# Shaping a minibinder against phosphoribosyl-AMP cyclohydrolase

Phosphoribosyl-AMP cyclohydrolase is an enzyme of histidine biosynthesis.

Target sequence: MNTEPTWMAEVVFDENGLIPAIAQDAETGQILMVAWMSREALAETAATGRAVYWSRSRQRLWRKGEESGHAQDVHELRLDCDGDVILLKVHQNGGIACHTGRASCFYRRLEGTASQAEWITIDPVLKDPELIYK

The site centers on target residues S55 to R60, a stretch rich in serine and arginine. Nearby lie the target's W62, K64 to S68, H99 and terminal Y133.

The binder is a helical protein of 87 residues, initially: QSYADEYYREFFEYLLEGNLEEAEKRMIYIYMDDGDGDLNPEEIAKEFKFLVENLDKEEARALLKANDYKGLRKLFAQIMKEFYKSQ

This is the structural model for those sequences.
Amino acid sequence: MNTEPTWMAEVVFDENGLIPAIAQDAETGQILMVAWMSREALAETAATGRAVYWSRSRQRLWRKGEESGHAQDVHELRLDCDGDVILLKVHQNGGIACHTGRASCFYRRLEGTASQAEWITIDPVLKDPELIYK
Amino acid sequence: QSYADEYYREFFEYLLEGNLEEAEKRMIYIYMDDGDGDLNPEEIAKEFKFLVENLDKEEARALLKANDYKGLRKLFAQIMKEFYKSQ
């Protein structure tokens, strides 16, 4: 027997059954990454306090960092005003949320005047990505 | 058009050319761009083998010719969905 909690019914998933999710460092406010969650991923995240996402390319649950030590401990879940975006306030264990070895996936800033602007890398690599990926 | 679209295009192009090594690298790039999934080489090799064995090559060629990047992403995802359903 499947009984969906009332809070889940307020969440608006897209036509693929997914919702965009923003992970934010709970202490610093730094935006770390954007990913997607299925209904199952959101339910498990709420139940366990550990971030669970859905991999669109692999078509499976992605329990970020559970085996690598880079798991995200969820302090707070928020829903946007339209109910179609999740905000996760997390502690990023290990301090590296991005596969590039950076704290955040948002490491490039637009600099310069409009037509001549460029995306400039402004955040350092903190952990060699070669050591993460084998 | 995004870097992800480019990785999908290159994946199918290399695979259809028989360049399996470069195709598998593009599959890894697709995963990394989609998020920090579990990048276990043995799992990736199984996923890649399944893609190679189950790809409708005529469909992939048609989608490439049409520059239908949404179609290429859907084709890739459909095969991966079948892979994990069969596990």

All structures and effects described here are model predictions, with no experimental test behind them. Each trial makes swaps in the working design, the best binder so far, and is compared with it.

## Helix 2, helix 3 and the loop between them

Trial 1 swaps I to V at position 28, a helix 2 residue with no lasting target contact. Predicted affinity is essentially unchanged. Valine also stays clear of the target, and the starting sequence remains the working design.

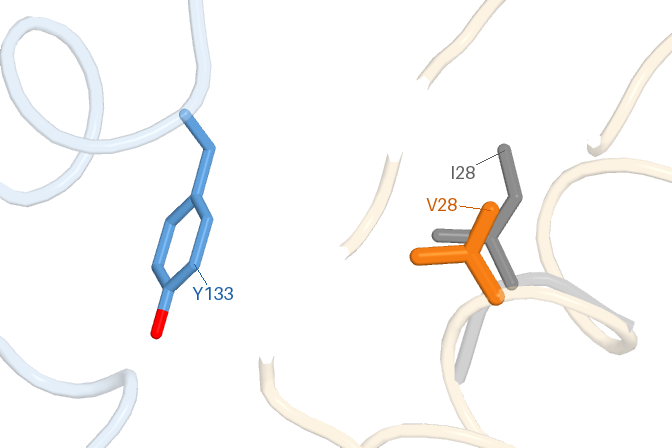
I to V at position 28 near target Y133, with the old side chain gray, the new one orange and target residues blue. These views use one predicted model apiece and draw its polar contacts as dashes; a bond that most other predictions lack is treated as absent in the text.

Trial 2 swaps E to S at position 43 in helix 3, where glutamate forms salt bridges with target R58 and R60. Predicted affinity holds about level, and the swap is not kept. Serine only grazes target E67, but new backbone hydrogen bonds from binder G37 and L39 to target Y133 may compensate.

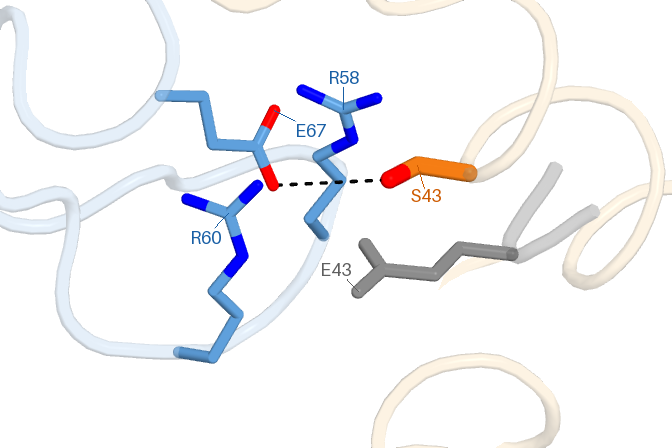
E to S at position 43, with target R58, R60 and E67.

Trial 3 combines Y to E at position 3, M to S at 32, D to T at 34 and E to Y at 43. Binder Y3 has no stable contact, M32 meets target H99, D34 binds target S55, R56 and S57, and E43 pairs with the arginines. The set is computed to be unfavorable and is dropped. The binder shifts, with T34 disengaged and Y43 bonding to target H99. Losing acids beside a basic patch may be responsible.

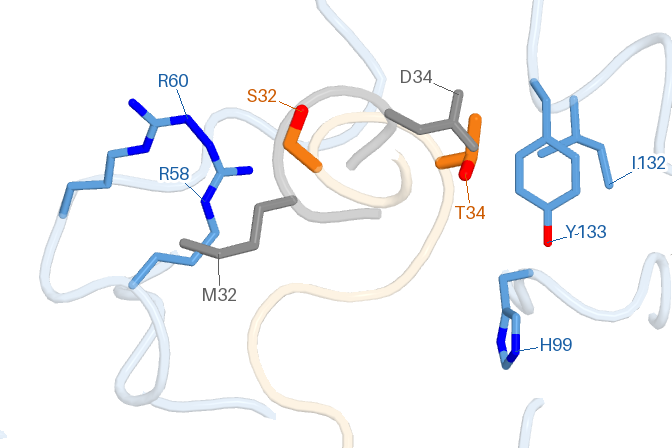
D to T at position 34 and M to S at 32, old binder overlaid on the new pose, with target R58, R60, H99 and Y133.

Trial 4 swaps D to A at position 38, a loop residue whose backbone hydrogen-bonds to target R58. The change is computed to be neutral. Alanine preserves that bond, which needs no particular side chain, but the working design retains D38.

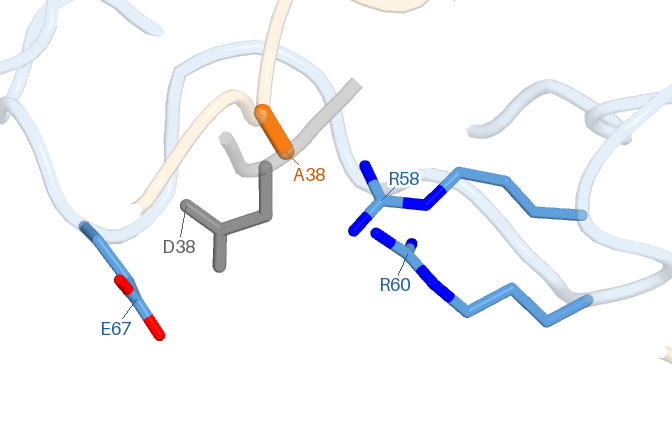
D to A at position 38, with target R58, R60 and E67.

## The helices around target R58

Trial 5 makes Y to F at position 3, P to A at 41, E to D at 47 and M to G at 80. The first two lack steady contacts, while binder E47 pairs with target R58 and M80, in helix 5, rests against target R58 and Q59. Predicted affinity decreases sharply, and no reliable complex emerges. A shorter acid or a helix-loosening glycine could each contribute. None of the swaps is kept.

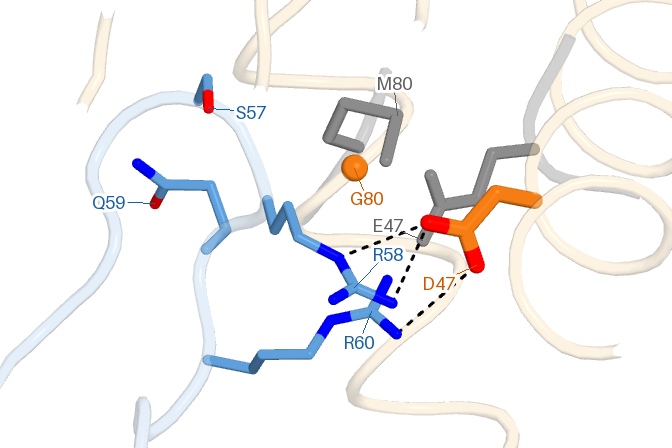
M to G at position 80 and E to D at 47, with target S57 to R60.

Trial 6 makes only M to E at position 80, replacing the methionine against target R58 and Q59. This is computed to be strongly unfavorable, leaving the binding mode uncertain. Although an acid might seem suited to arginine, the position probably needs methionine's nonpolar bulk, which stays.

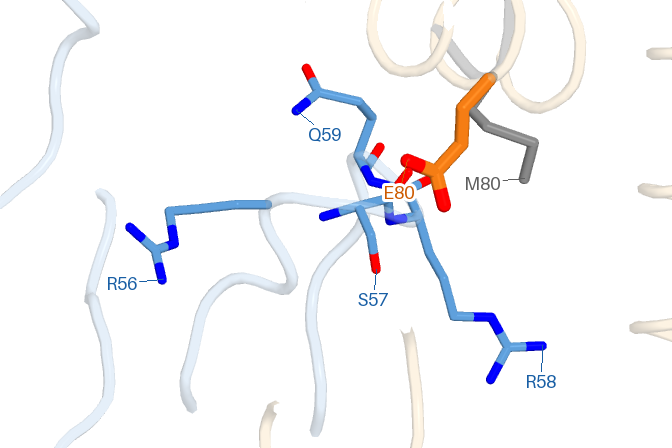
M to E at position 80, overlaid on the earlier pose, with target R56 to Q59.

Trial 7 brings Y to H at position 8, Y to V at 31, L to K at 39 and E to G at 47. Binder Y8 brushes target S57, Y31 lies against target S57 and R58, L39 against target Y133, and E47 pairs with target R58. Predicted affinity decreases steeply, with no dependable placement, and the set is discarded. Aromatic surface and negative charge are removed together, so the cause is unresolved.

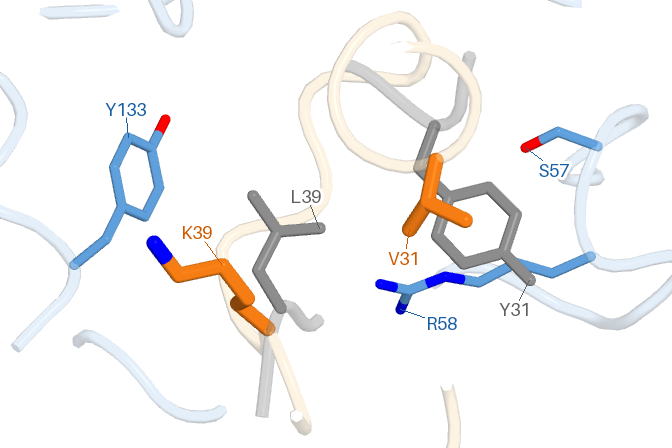
Y to V at position 31 and L to K at 39, with target S57, R58 and Y133.

## The end of helix 2 and its surroundings

Trial 8 swaps M to Q at position 32, D to E at 34, G to Q at 35 and D to M at 36. Beforehand, binder M32 meets target H99, D34 binds target S55 to S57, G35 skims target W62 and D36 leans on it. Predicted affinity increases, and this becomes the working design.

Binder Q32 keeps the H99 contacts, and E34 keeps the hydrogen bonds, though not the salt bridge to target R56. Binder Q35 bonds to target H99, touches target C105 and reaches target K64 through a backbone bond. Binder M36 spreads across target S55, R58 and W62, while D38 moves to target G65 and S68. Longer side chains appear to fill the site better, but no single swap can be credited.

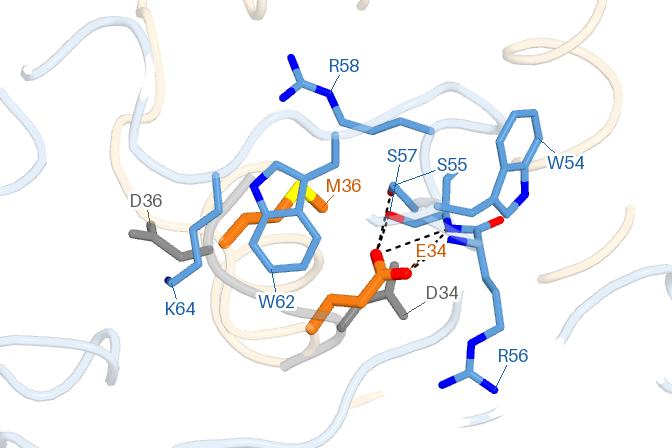
D to E at position 34 and D to M at 36, with target S55 to R58 and W62.

Trial 9 makes Y to Q at position 8, E to W at 34, M to Q at 80 and Y to D at 84. Binder Y8 brushes target S57, E34 bonds to target S55 to S57, M80 covers target R58, and Y84 lies against and bonds to target R60. The combination is computed to be highly unfavorable and is abandoned. No trustworthy complex forms, plausibly because tryptophan cannot replace the acid's bonds and helix 5 loses packing.

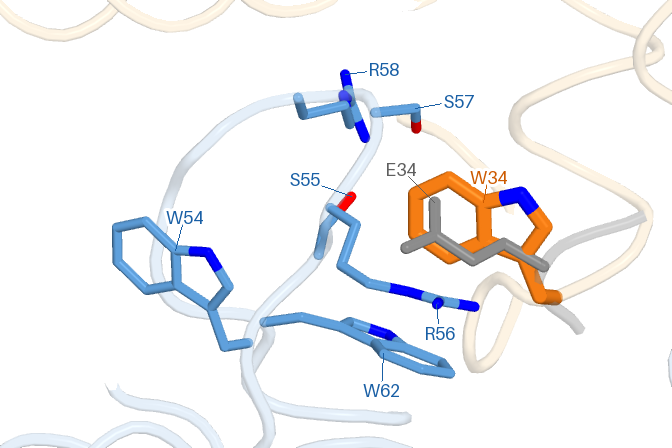
E to W at position 34, overlaid on the earlier pose, with target W54 to R58.

Trial 10 swaps Q to W at position 35, L to W at 39, E to W at 43 and E to D at 47. Binder Q35 meets target K64, H99 and C105, L39 grazes target R58 and Y133, and both glutamates pair with target R58. A large decrease in predicted affinity follows, so the set is dropped. The binder docks differently, with W35 touching target H70, I96 to H99, I132 and Y133. That broad contact apparently cannot offset the lost salt bridges.

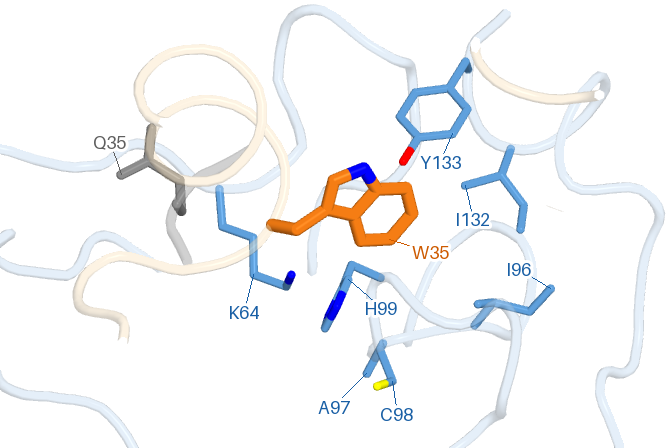
Q to W at position 35, old binder overlaid on the new pose, with target K64, I96 to H99, I132 and Y133.

Trial 11 makes Y to Q at position 8, I to Q at 30, E to D at 34 and G to E at 37. Binder Y8 and I30 skim target S57, E34 bonds to target S55 to S57, and G37 lightly touches target W62, K64 and Y133. Predicted affinity decreases greatly, and nothing is kept. Binder Q30 bonds to target S57 and E37 pairs with target K64, but D34 holds only target S57, and Q35 loses its hydrogen bonds. The shorter acid may fit the remodelled loop poorly.

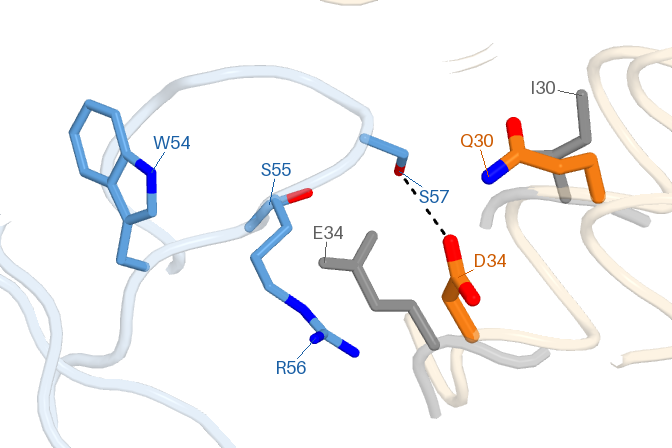
E to D at position 34 and I to Q at 30, with target W54 to S57.

Trial 12 combines Y to E at position 31, D to N at 38, A to S at 77 and M to E at 80. Binder Y31 covers target S57 and R58, D38 bonds to target G65 and S68, A77 touches target Q59, and M80 touches target R58. These swaps are computed to be very unfavorable and are discarded. The binder cannot be placed reliably, and given trial 6, E80 alone might explain that.

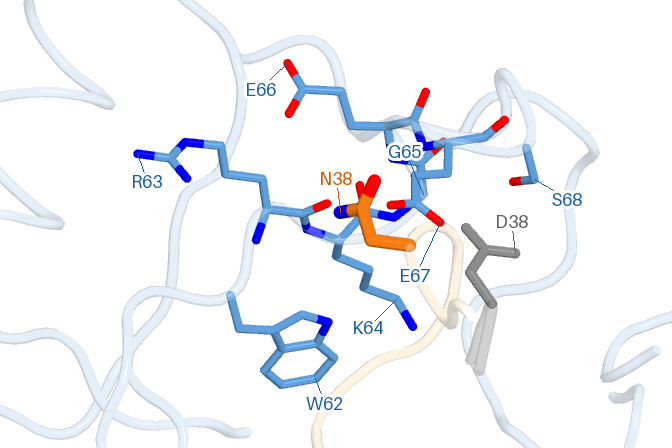
D to N at position 38, overlaid on the earlier pose, with target K64 to S68.

Trial 13 swaps E to R at position 34, replacing the acid bonded to target S55 to S57. Predicted affinity decreases drastically, with no credible binding mode. Arginine cannot accept those hydrogen bonds and is probably repelled by the target's arginines. E34 stays.

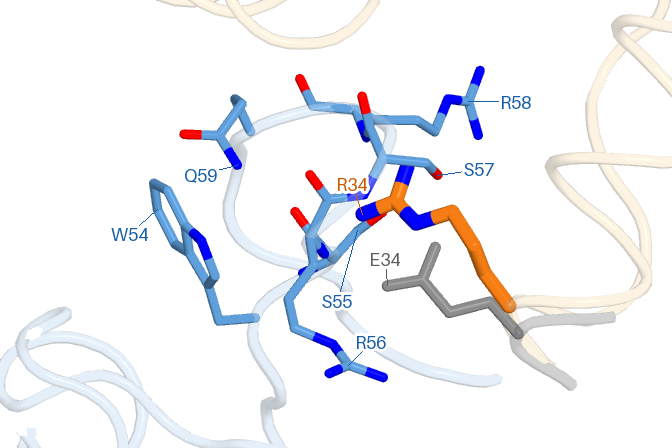
E to R at position 34, overlaid on the earlier pose, with target W54 to Q59.

## The loop and the acids flanking it

Trial 14 makes R to E at position 9, Q to F at 32, G to D at 37 and F to Y at 83. Positions 9 and 83 have no steady contacts, binder Q32 meets target H99, and G37 skims target W62, K64 and Y133. Predicted affinity barely moves, and the working design stands. Binder F32 adds contact with target Y133 and D37 pairs with target K64, but Q35, M36 and D38 each lose a contact. Gains and losses may cancel.

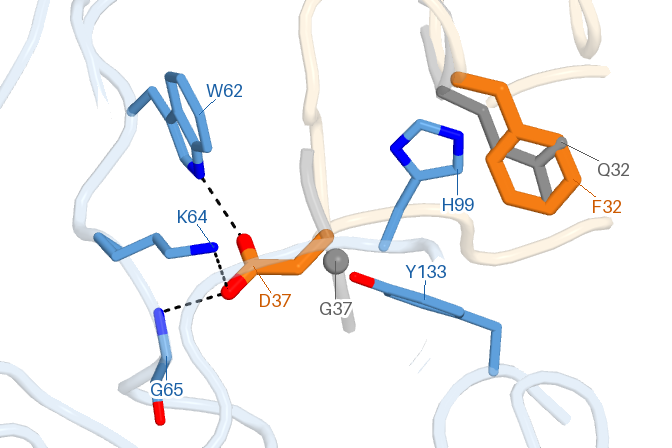
G to D at position 37 and Q to F at 32, with target W62, K64, G65, H99 and Y133.

Trial 15 swaps L to W at position 39, where leucine grazes target R58 and Y133. The computed effect is negligible, and L39 stays. Tryptophan merely brushes target R58 and E67, suggesting a peripheral position with room to spare.

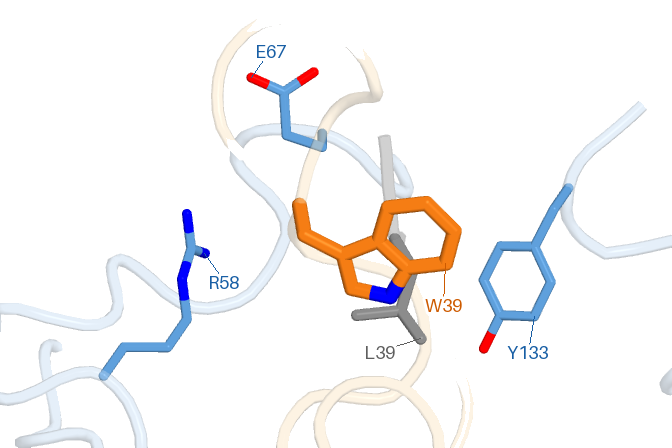
L to W at position 39, with target R58, E67 and Y133.

Trial 16 swaps Q to M at position 35, where glutamine meets target K64, H99 and C105. Predicted affinity decreases by a wide margin. Methionine settles against target M33, V34 and C105, but the bonds to K64 and H99 vanish. Nonpolar contact seems a poor substitute for the amide, so Q35 remains.

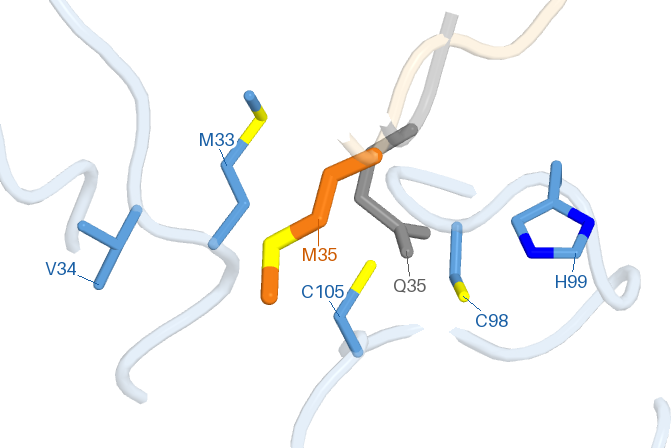
Q to M at position 35, with target M33, V34, C98, H99 and C105.

Trial 17 swaps E to Q at position 34, again altering the partner of target S55 to S57. It is computed to be strongly unfavorable and is dropped. Glutamine bonds only to target S55. Since its size matches glutamate's, the charged carboxylate, able to accept bonds through both oxygens, is likely what matters.

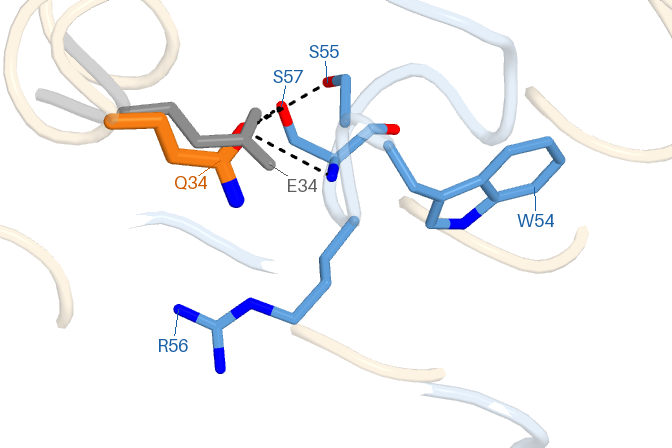
E to Q at position 34, with target W54 to S57.

Trial 18 swaps E to Q at position 47, the helix 3 acid paired with target R58. Predicted affinity decreases severely, and the complex becomes uncertain. This salt bridge appears essential, consistent with the earlier sets that shorten or remove the side chain. E47 is retained.

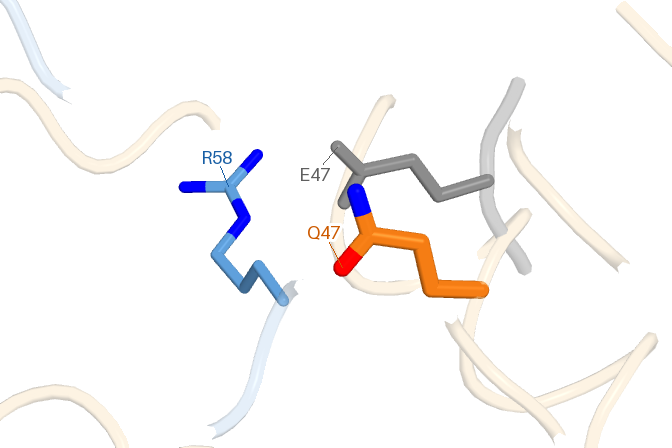
E to Q at position 47, with target R58.

Trial 19 makes only G to D at position 37, where glycine skims target W62, K64 and Y133. The swap is computed to be favorable and joins the working design. Aspartate forms a salt bridge with target K64 and bonds to the backbone of target G65, probably securing the loop. Its companions in trial 14 may have masked this benefit.

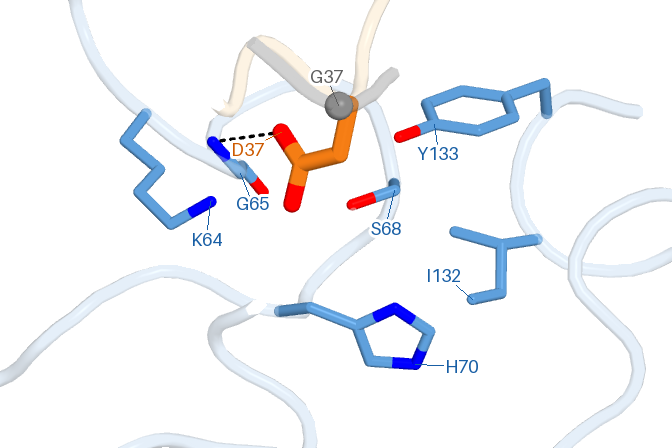
G to D at position 37, with target K64, G65, S68 and H70.

## The complete interface

The best design carries the swaps of trials 8 and 19, and its predicted affinity is far above that of the start, in a confidently modelled complex.

Final sequence: QSYADEYYREFFEYLLEGNLEEAEKRMIYIYQDEQMDDLNPEEIAKEFKFLVENLDKEEARALLKANDYKGLRKLFAQIMKEFYKSQ

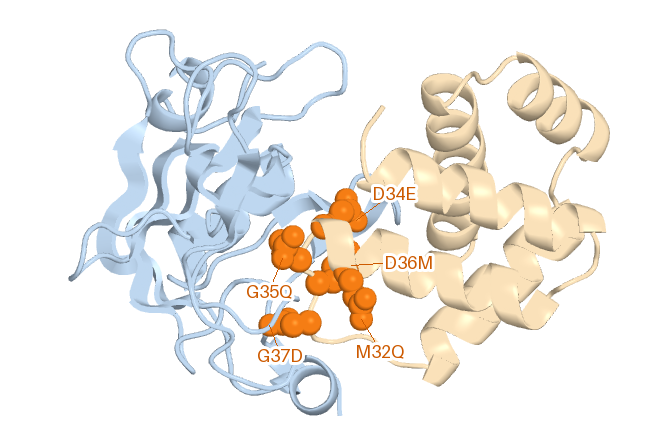
The final complex, with the target pale blue, the binder pale orange and side chains that differ from the start as orange spheres.

The predictions favor a binder with precisely placed acids: glutamate at position 34 for target S55 to S57, glutamate at 47 for target R58, and aspartate at 37 for target K64. They also favor glutamine at 35 for target H99 and methionine at 80 against target R58. Binder Y31, M36 and Y84 add packing around the arginines, and D38 bonds along target G65 to S68, though these roles are not isolated. Positions 28, 39 and 43 tolerate the single swaps tried.

The changes to avoid are neutralizing position 34 or 47, making 34 positive, trading the amide at 35 for a hydrophobic group, and putting an acid at 80. On this basic surface, negative charge is predicted to help only in particular places.